The target was a toxin of the ToxN/AbiQ family, from a type III toxin-antitoxin system of Lachnospiraceae. Its binding site spread across helices, strands and loops, mixing charged side chains with aromatic rings.

Target sequence: MIENGLYVVKRDILNIITSLGGDCDINSGDKRPVFCCVKDKKIDGLYWAIPTSDISHRNASQIEYYNKCMNCDEKDLRSCYYHIVKGNRTALYKISSSYPITEKYIDHEYTVNKTHVIIQKKEDIMEINRKFRRIISMENRKPNYFQQHITDIKNYLIKELEAESKKDTN

The starting design was an 85-residue minibinder: LQFEPGADLDDEEVEAVEQMELRAARRHDRYGDRLEDDAEDEIRRQGYEPTDPLINDYMRRHEGETNAFVEQVMRTDNDLTRLLQ

Computed backbone of the complex, before any changes:
Amino acid sequence: MIENGLYVVKRDILNIITSLGGDCDINSGDKRPVFCCVKDKKIDGLYWAIPTSDISHRNASQIEYYNKCMNCDEKDLRSCYYHIVKGNRTALYKISSSYPITEKYIDHEYTVNKTHVIIQKKEDIMEINRKFRRIISMENRKPNYFQQHITDIKNYLIKELEAESKKDTN
Amino acid sequence: LQFEPGADLDDEEVEAVEQMELRAARRHDRYGDRLEDDAEDEIRRQGYEPTDPLINDYMRRHEGETNAFVEQVMRTDNDLTRLLQ
């Protein structure tokens, strides 16, 4: 997987998240790309996914909450819940809904005109990563603060990676 | 043995309110996504692609109007051929 690339996930990761008590879009979370913002620095093969939505067709009242969050004071954790990237299409990054993932649960690269979409604008990458670090820092201090059970999901995936490694060294 | 209610709002109560707001925000996110998915399905059912230049031209011509295009597509009496003329 390529950092800052967009991917479409397999339903299996959504089922795992749900079975562990996480709050994901079980119905449609495999219909939209996720942003793979960070390869985990401690665990080989572990990545972090930020769900995205195309909000280009939404009106002002439908996006009011996202703007309220982003306009909060920087010290307010709600300022880190969302990021919006404007362009030909407007993308919402749902940073407070991030979850861990491995390559096993990637279905395919998200492409436009047969080209893998990779976020290249450094200002957006830096802002998404800043907000993501704040979210993970809060989860580390208050486990399950975001009601995603990301620690349980992470531990599940680590055990799975370890089991696969043992098979390969047979 | 007696309890005296009346303490100030504690950290657990503040956290519970914030978590309720977060769950509500996720429901709002999913509602918007579902509405757009349903609208894209209807656009395709009527013979268009959601990225069709005719749809993009409609959105540009009607920028700033009160009804979202997605909401218009999902109306039961909507005919995209007429709407996009």
């Amino acid at each position: 997987m390529i950092e800052n690339g967009l991917y479409v996930v397999k339903r299996d990761i959504l089922n795992i998240i749900t079975s562990l008590g996480g709050d994901c879009d079980i119905n449609s979370g495999d219909k939209r790309p996720v942003f793979c913002c960070v390869k985990d620095k401690k665990i080989d093969g572990l990545y972090w996914a930020i769900p995205t939505s195309d909000i280009s067709h939404r009106n002002a009242s439908q996006i009011e909450y996202y703007n309220k969050c982003m306009n909060c004071d920087e010290k307010d954790l709600r300022s880190c819940y969302y990021h919006i990237v404007k362009g030909n299409r407007t993308a919402l990054y749902k940073i407070s809904s991030s979850y861990p993932i491995t390559e096993k649960y990637i279905d395919h690269e998200y492409t436009v005109n047969k080209t893998h979409v990779i976020i290249q604008k450094k200002e957006d990458i830096m802002e998404i990563n800043r907000k993501f670090r704040r979210i993970i820092s809060m989860e580390n201090r208050k486990p399950n603060y975001f009601q995603q059970h990301i620690t349980d999901i992470k531990n599940y995936l680590i055990k799975e990676l370890e089991a696969e490694s043992k098979k390969d060294t047979n | 043995l007696q309890f005296e209610p009346g303490a100030d709002l504690d950290d657990e109560e503040v956290e519970a309110v914030e978590q309720m707001e977060l769950r509500a925000a996720r429901r709002h996110d999913r509602y918007g996504d579902r509405l757009e998915d349903d609208a894209e399905d209807e656009i395709r059912r009527q013979g268009y692609e959601p990225t069709d230049p005719l749809i993009n031209d409609y959105m540009r011509r009607h920028e700033g109007e009160t009804n979202a295009f997605v909401e218009q597509v999902m109306r039961t009496d909507n005919d995209l051929t007429r709407l996009l003329q």

The binder's first helix ran from target Y145 and F146, past target Y81 and D23, to a basic cluster of target R32, R58 and K94. Its second helix met target H57 and N59. All structures and binding outcomes described here were computed, and none came from an experiment.

The first design changed binder D29->K and D33->Y, and predicted binding went down sharply. D29 had hydrogen-bonded to target Y66 and Y82 and rested against K94, while D33 had formed salt bridges with the basic cluster. The variant could not be placed reliably, so its contacts were unknown. Removing acids and adding a lysine beside so much positive charge plausibly spoiled the match.

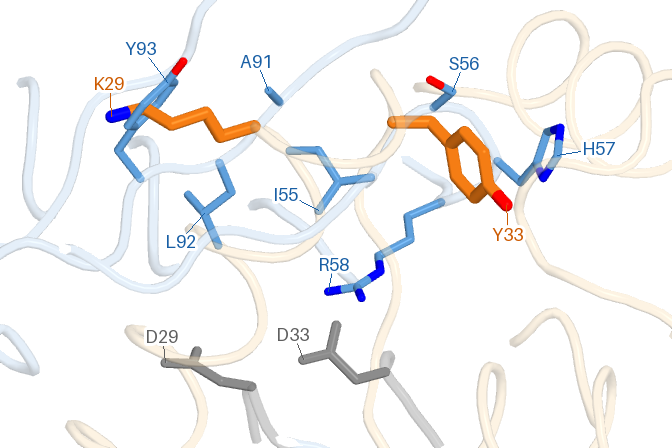
D33->Y and D29->K are overlaid on the earlier pose near target H57, R58 and Y93, with old side chains gray, new ones orange and target residues blue. These views use one predicted model apiece and draw its polar contacts as dashes; the text goes by what most predictions agree on, which may be fewer bonds.

After E21->K, R26->Y and D33->L, the binder likely bound far more loosely than the parent sequence, meaning the best design so far. E21 had only grazed the target, but R26 had paired with target D23 and hydrogen-bonded to the backbone of S96 and F146. No dependable pose emerged. Tyrosine and leucine cannot form salt bridges, so losing either R26 or D33 could have been responsible.

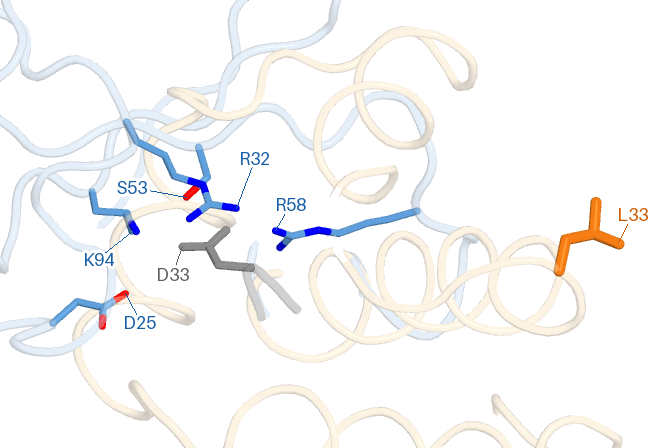
D33->L is overlaid on the earlier pose among target D25, R32, S53, R58 and K94.

In the H28->K, R30->Y and D33->W variant, the modelled hold on the target was much weaker. H28 had leaned on target Q62, and R30 had gripped the target's D23 to D25 loop through a salt bridge and backbone hydrogen bonds. The new arrangement was uncertain, but bulky rings probably made poor substitutes for charges with oppositely charged partners.

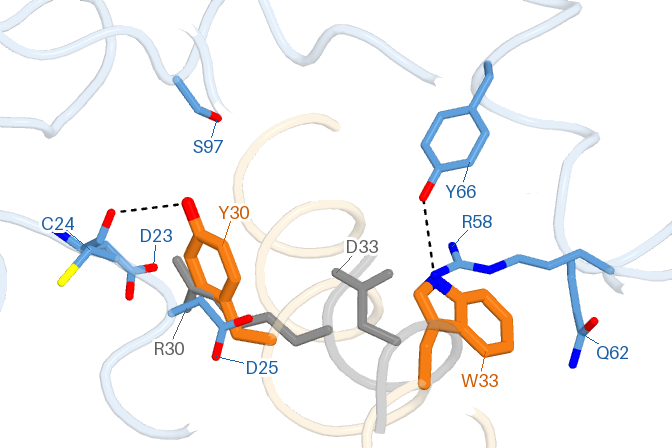
D33->W and R30->Y are shown with target D23, C24, D25 and R58.

With R30->E, D33->M and E36->K, predicted affinity sank far below that of the parent sequence. The binder had no trustworthy placement, leaving only the old contacts as a guide. Glutamate at position 30 would have faced the acidic target D23, and methionine offered the basic cluster no charge. E36 had hydrogen-bonded to target H57 near D54, but the effect of replacing it could not be separated from the rest.

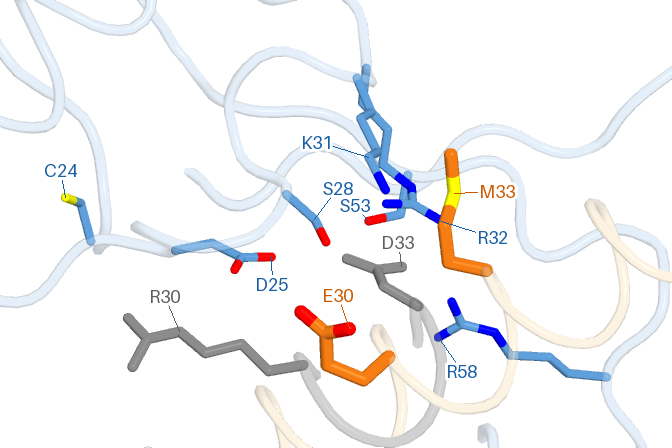
D33->M and R30->E are overlaid on the earlier pose near target D25, R32, S53 and R58.

The E15->K, E18->L and L35->P variant was expected to bind much less tightly. E15 had lain against target Y145, E18 had hydrogen-bonded to it, and L35 had hardly reached target Q62. No clear pose was found. Proline lacks the backbone hydrogen that a helix relies on, so damage to the first helix was as plausible a cause as disturbing the Y145 contacts.

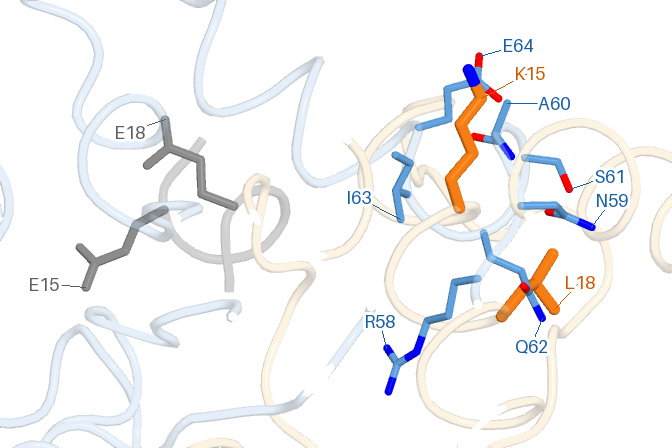
E15->K and E18->L are overlaid on the earlier pose, with target R58 through E64 drawn.

Introduced into the parent sequence, A25->P and T66->V produced a loss in predicted binding. A25 had sat against target Y65, whereas proline kept no stable contact. Binder position 66 went from brushing target N59 to brushing S61 and Q62, and the whole pose shifted. A proline within the helix was again a suspect, and the starting design remained the parent.

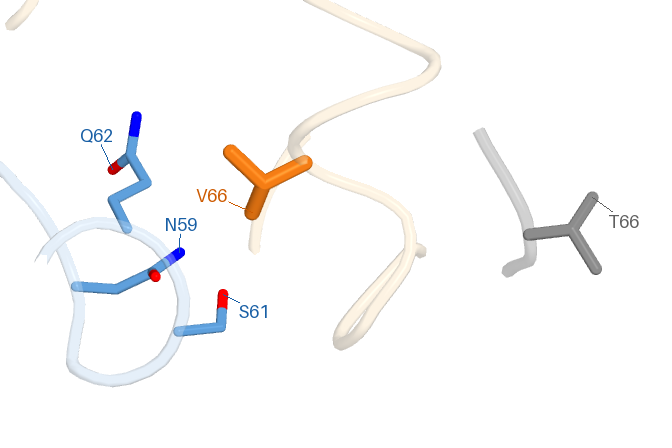
T66->V is shown near target N59, S61 and Q62, with the old binder overlaid on the new pose.

What happened with E36->Q, E40->K and T76->E was that predicted binding went up greatly. E36 had hydrogen-bonded to target H57, but at the price of holding its negative charge near target D54. Glutamine, similar in size but neutral, instead hydrogen-bonded to the D54 backbone and to target R58. Binder A25 also gained contacts with target Y65 and Y81, while binder V70 left H57. Positions 40 and 76 had no lasting target contact before or after, so relief of repulsion at 36 was the likeliest explanation, though it was not tested alone. All three changes were carried forward in the new parent sequence.

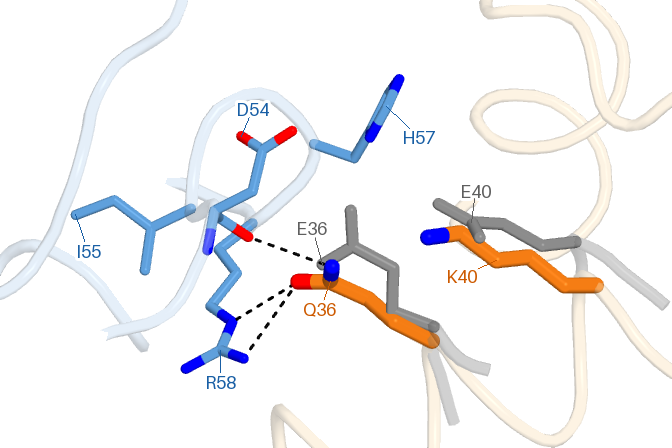
E36->Q and E40->K are shown with target D54, I55, H57 and R58.

After T51->N, N56->D and D77->W, the binder was predicted to bind about as before. Position 51 stayed out of contact, and D56 gained a hydrogen bond to target H57. On the second helix, D77 had formed salt bridges with target K68 and R78. Tryptophan gave these up and spread across target Y65, K68, C69, C72 and R78. The gains and losses may have cancelled, and the changes were not kept.

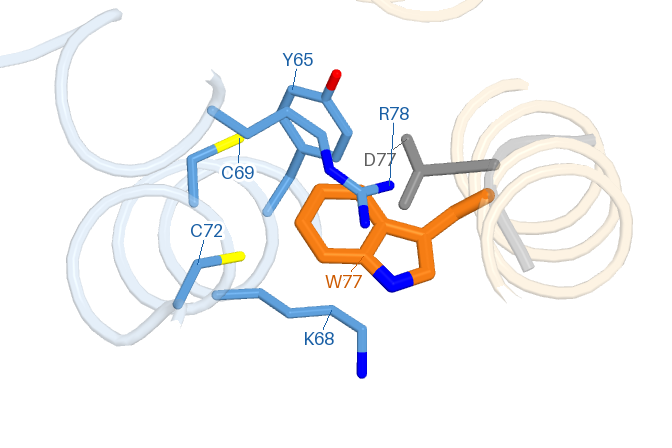
D77->W is shown among target Y65, K68, C69, C72 and R78.

In the A24->F, R30->F and R34->M variant, the computed hold on the target was weaker. Neither F24 nor M34 engaged the target steadily. F30 still covered the target's D23 to D25 loop, but without arginine's salt bridge and backbone hydrogen bond to D23. This suggested that covering an acidic loop was worth less than matching its charge.

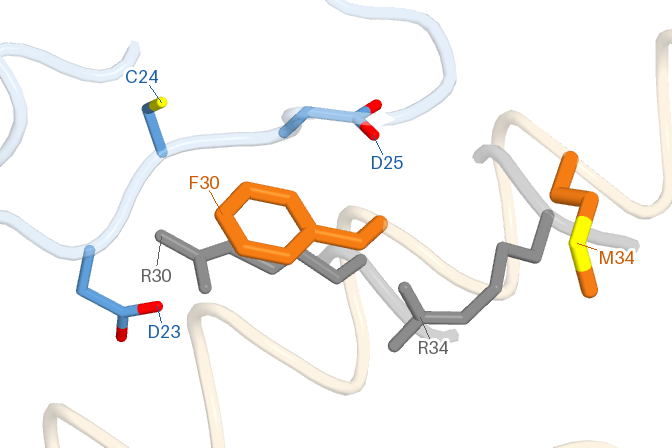
R30->F and R34->M are shown with target D23, C24 and D25.

The G32->W, R34->Y and D52->S variant's predicted affinity fell far below the parent's. Binder G32 had made a backbone hydrogen bond to target R58, whereas tryptophan pressed against R58 and Q62. S52 retained a hydrogen bond to target H57 but lost the aspartate's salt bridge with R89, and position 34 remained uninvolved. Either crowding at the former glycine or the missing charge pair could have explained the loss.

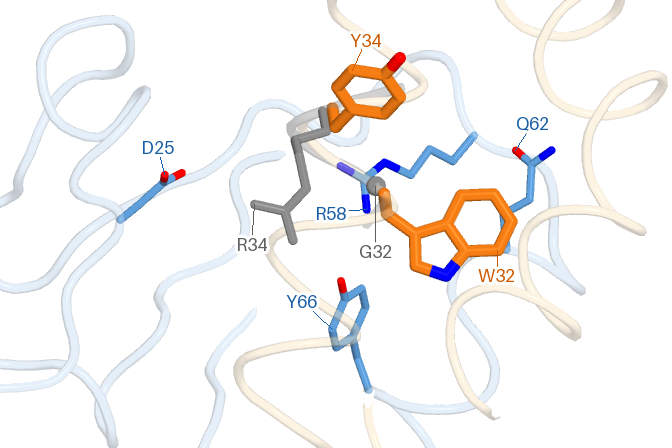
G32->W and R34->Y are shown with target D25, R58, Q62 and Y66.

The design with D29->R, Q36->E and I55->S was expected to bind far less tightly. It lacked a reliable pose, but each change carried a chemical risk. Arginine replaced an acid that had hydrogen-bonded to target Y82 beside the positive K94. Glutamate restored the negative charge near target D54, and serine removed a hydrophobic side chain that had supported target H57.

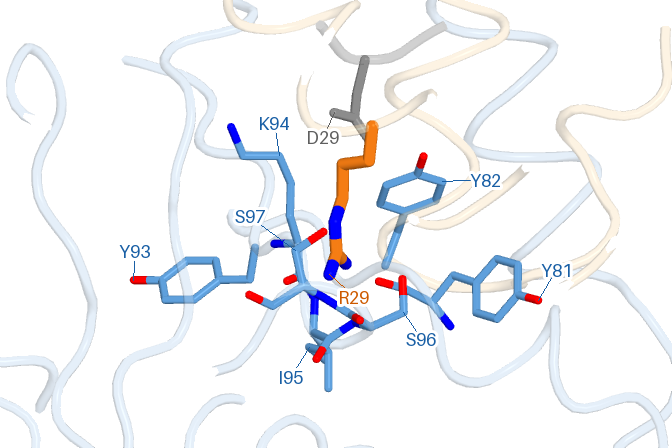
D29->R is overlaid on the earlier pose near target Y81, Y82, K94 and S96.

Introducing E18->F, Q36->D and M59->H produced a large loss in modelled binding. In the parent, E18 had hydrogen-bonded to target Y145 and M59 had rested on target H57. The new contacts could not be determined. Another acid at binder position 36 fitted the idea of repulsion from target D54, although the accompanying changes prevented a firm conclusion.

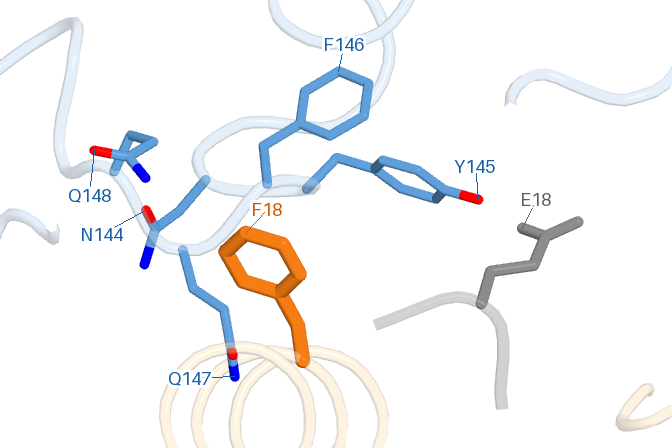
E18->F is overlaid on the earlier pose beside target N144 through Q148.

With E63->H and N67->Y, predicted binding went down. Histidine made fuller contact with target N59 than glutamate had. However, N67 had hydrogen-bonded to target N59 and S61, and tyrosine merely skimmed S61. A compact amide, able both to donate and to accept hydrogen bonds, probably suited this polar spot better than a large ring.

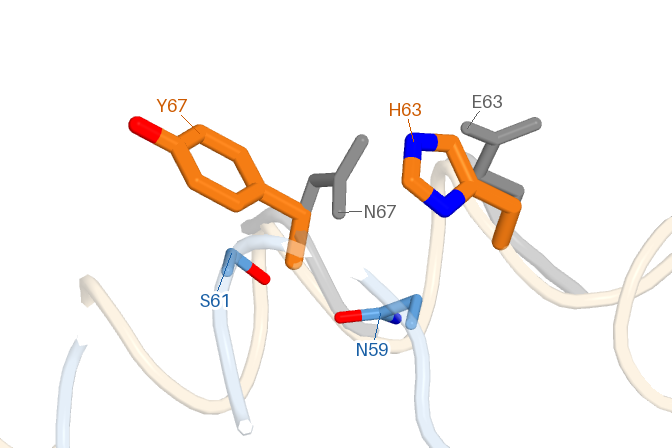
N67->Y and E63->H are shown with target N59 and S61.

After L22->F, V70->K and V73->Y, the binder was predicted to bind much more loosely. F22 kept leucine's contacts with target Y81 and F146 and reached S96 and Q148, while K70 traded contact with target Q62 for a salt bridge to E64. Against that, Y73 lost valine's contact with target Y65, and binder Q19, R30 and N67 each lost a hydrogen bond. The larger side chains may have made local gains while unsettling the wider fit.

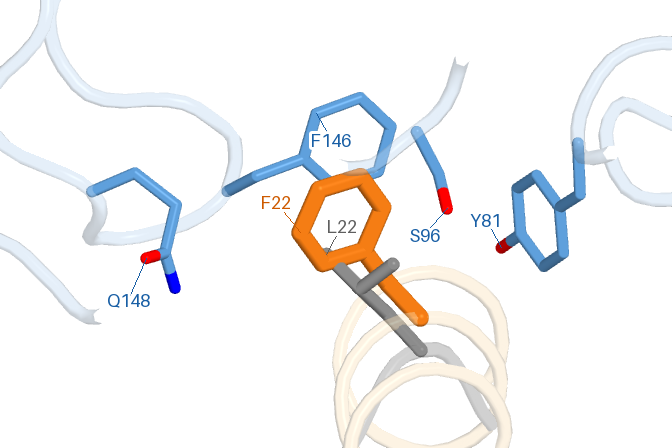
L22->F is shown among target Y81, S96, F146 and Q148.

In the R23->L and G32->Y variant, the modelled hold was far weaker. Leucine touched target Q147 but could not hydrogen-bond to it as arginine had, and binder Q19 lost its own contacts with Q147. Y32, like tryptophan earlier, lay against target R58 and Q62 in place of glycine's backbone hydrogen bond. The repeated pattern suggested little room there, though neither ring was tried alone.

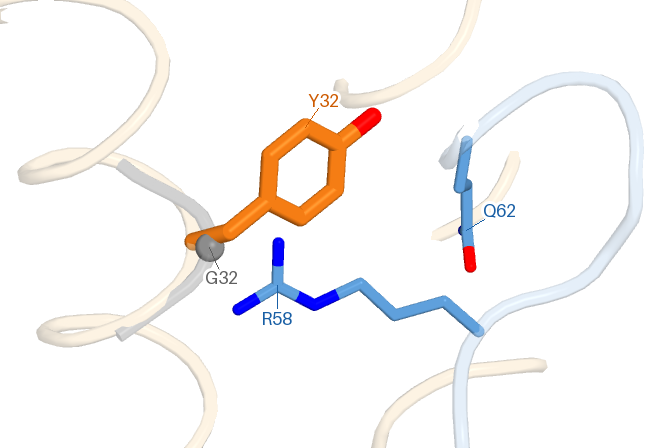
G32->Y is shown beside target R58 and Q62.

The E21->F and A24->L variant's predicted affinity rose above the parent's. E21 had formed a salt bridge with target R78 but had also sat near the acidic target D76. Phenylalanine removed that like-charge pairing and lay against target R78 and Y81, whose flat side chains can pack well with a ring. L24, like alanine, only grazed target Y65. Nearby, binder L22 gained a backbone hydrogen bond to Y81, while binder A25 lost one to Y65. The contacts pointed to F21 as the likelier contributor, and both changes were kept.

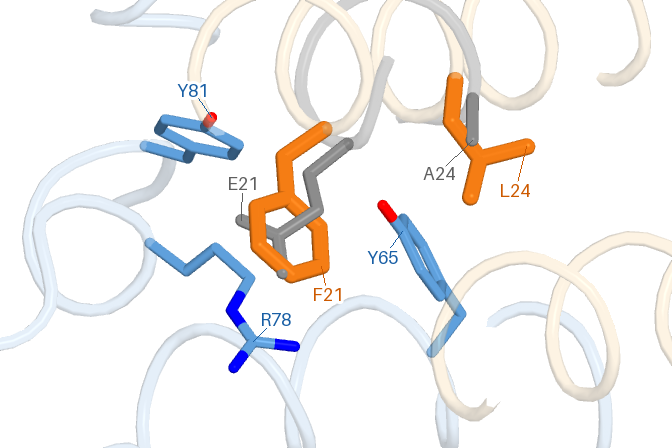
E21->F and A24->L are shown with target Y65, R78 and Y81.

That design was the best overall. It carried E21->F, A24->L, E36->Q, E40->K and T76->E, had a confidently modelled interface, and was predicted to bind far better than the start.

Final sequence: LQFEPGADLDDEEVEAVEQMFLRLARRHDRYGDRLQDDAKDEIRRQGYEPTDPLINDYMRRHEGETNAFVEQVMREDNDLTRLLQ

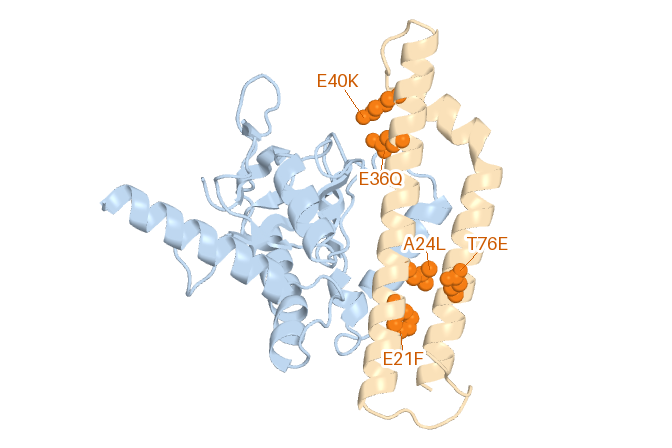
The whole final complex is shown with the target pale blue, the binder pale orange and the side chains that differ from the start as orange spheres.

Because changes always came in groups, the preferences of single positions remained inferences. The predictions favored a first helix that matched the target's charges: binder R26 and R30 toward target D23, binder D29 toward target Y82 and K94, and binder D33 and D37 toward the basic cluster. They favored a neutral amide at binder position 36 beside target D54, an aromatic ring at 21 against target R78 and Y81, and leucine at 22. Hydrogen-bonding side chains at binder 18, 19 and 23 suited the target's Y145 to Q147 loop. On the second helix, the best design retained D52 for target R89, I55 and M59 for target H57, N67 for target N59 and S61, and compact valines at 70 and 73, while position 77 appeared to tolerate either aspartate or tryptophan.

The predictions disfavored removing or reversing the charges at binder 26, 29, 30 and 33, placing an acid at 36, putting proline within the first helix, and replacing G32 with a large ring. Overall, they favored keeping the established charge pairs and replacing the acids at 21 and 36, which sat near target acids, with neutral side chains that could make contacts of their own.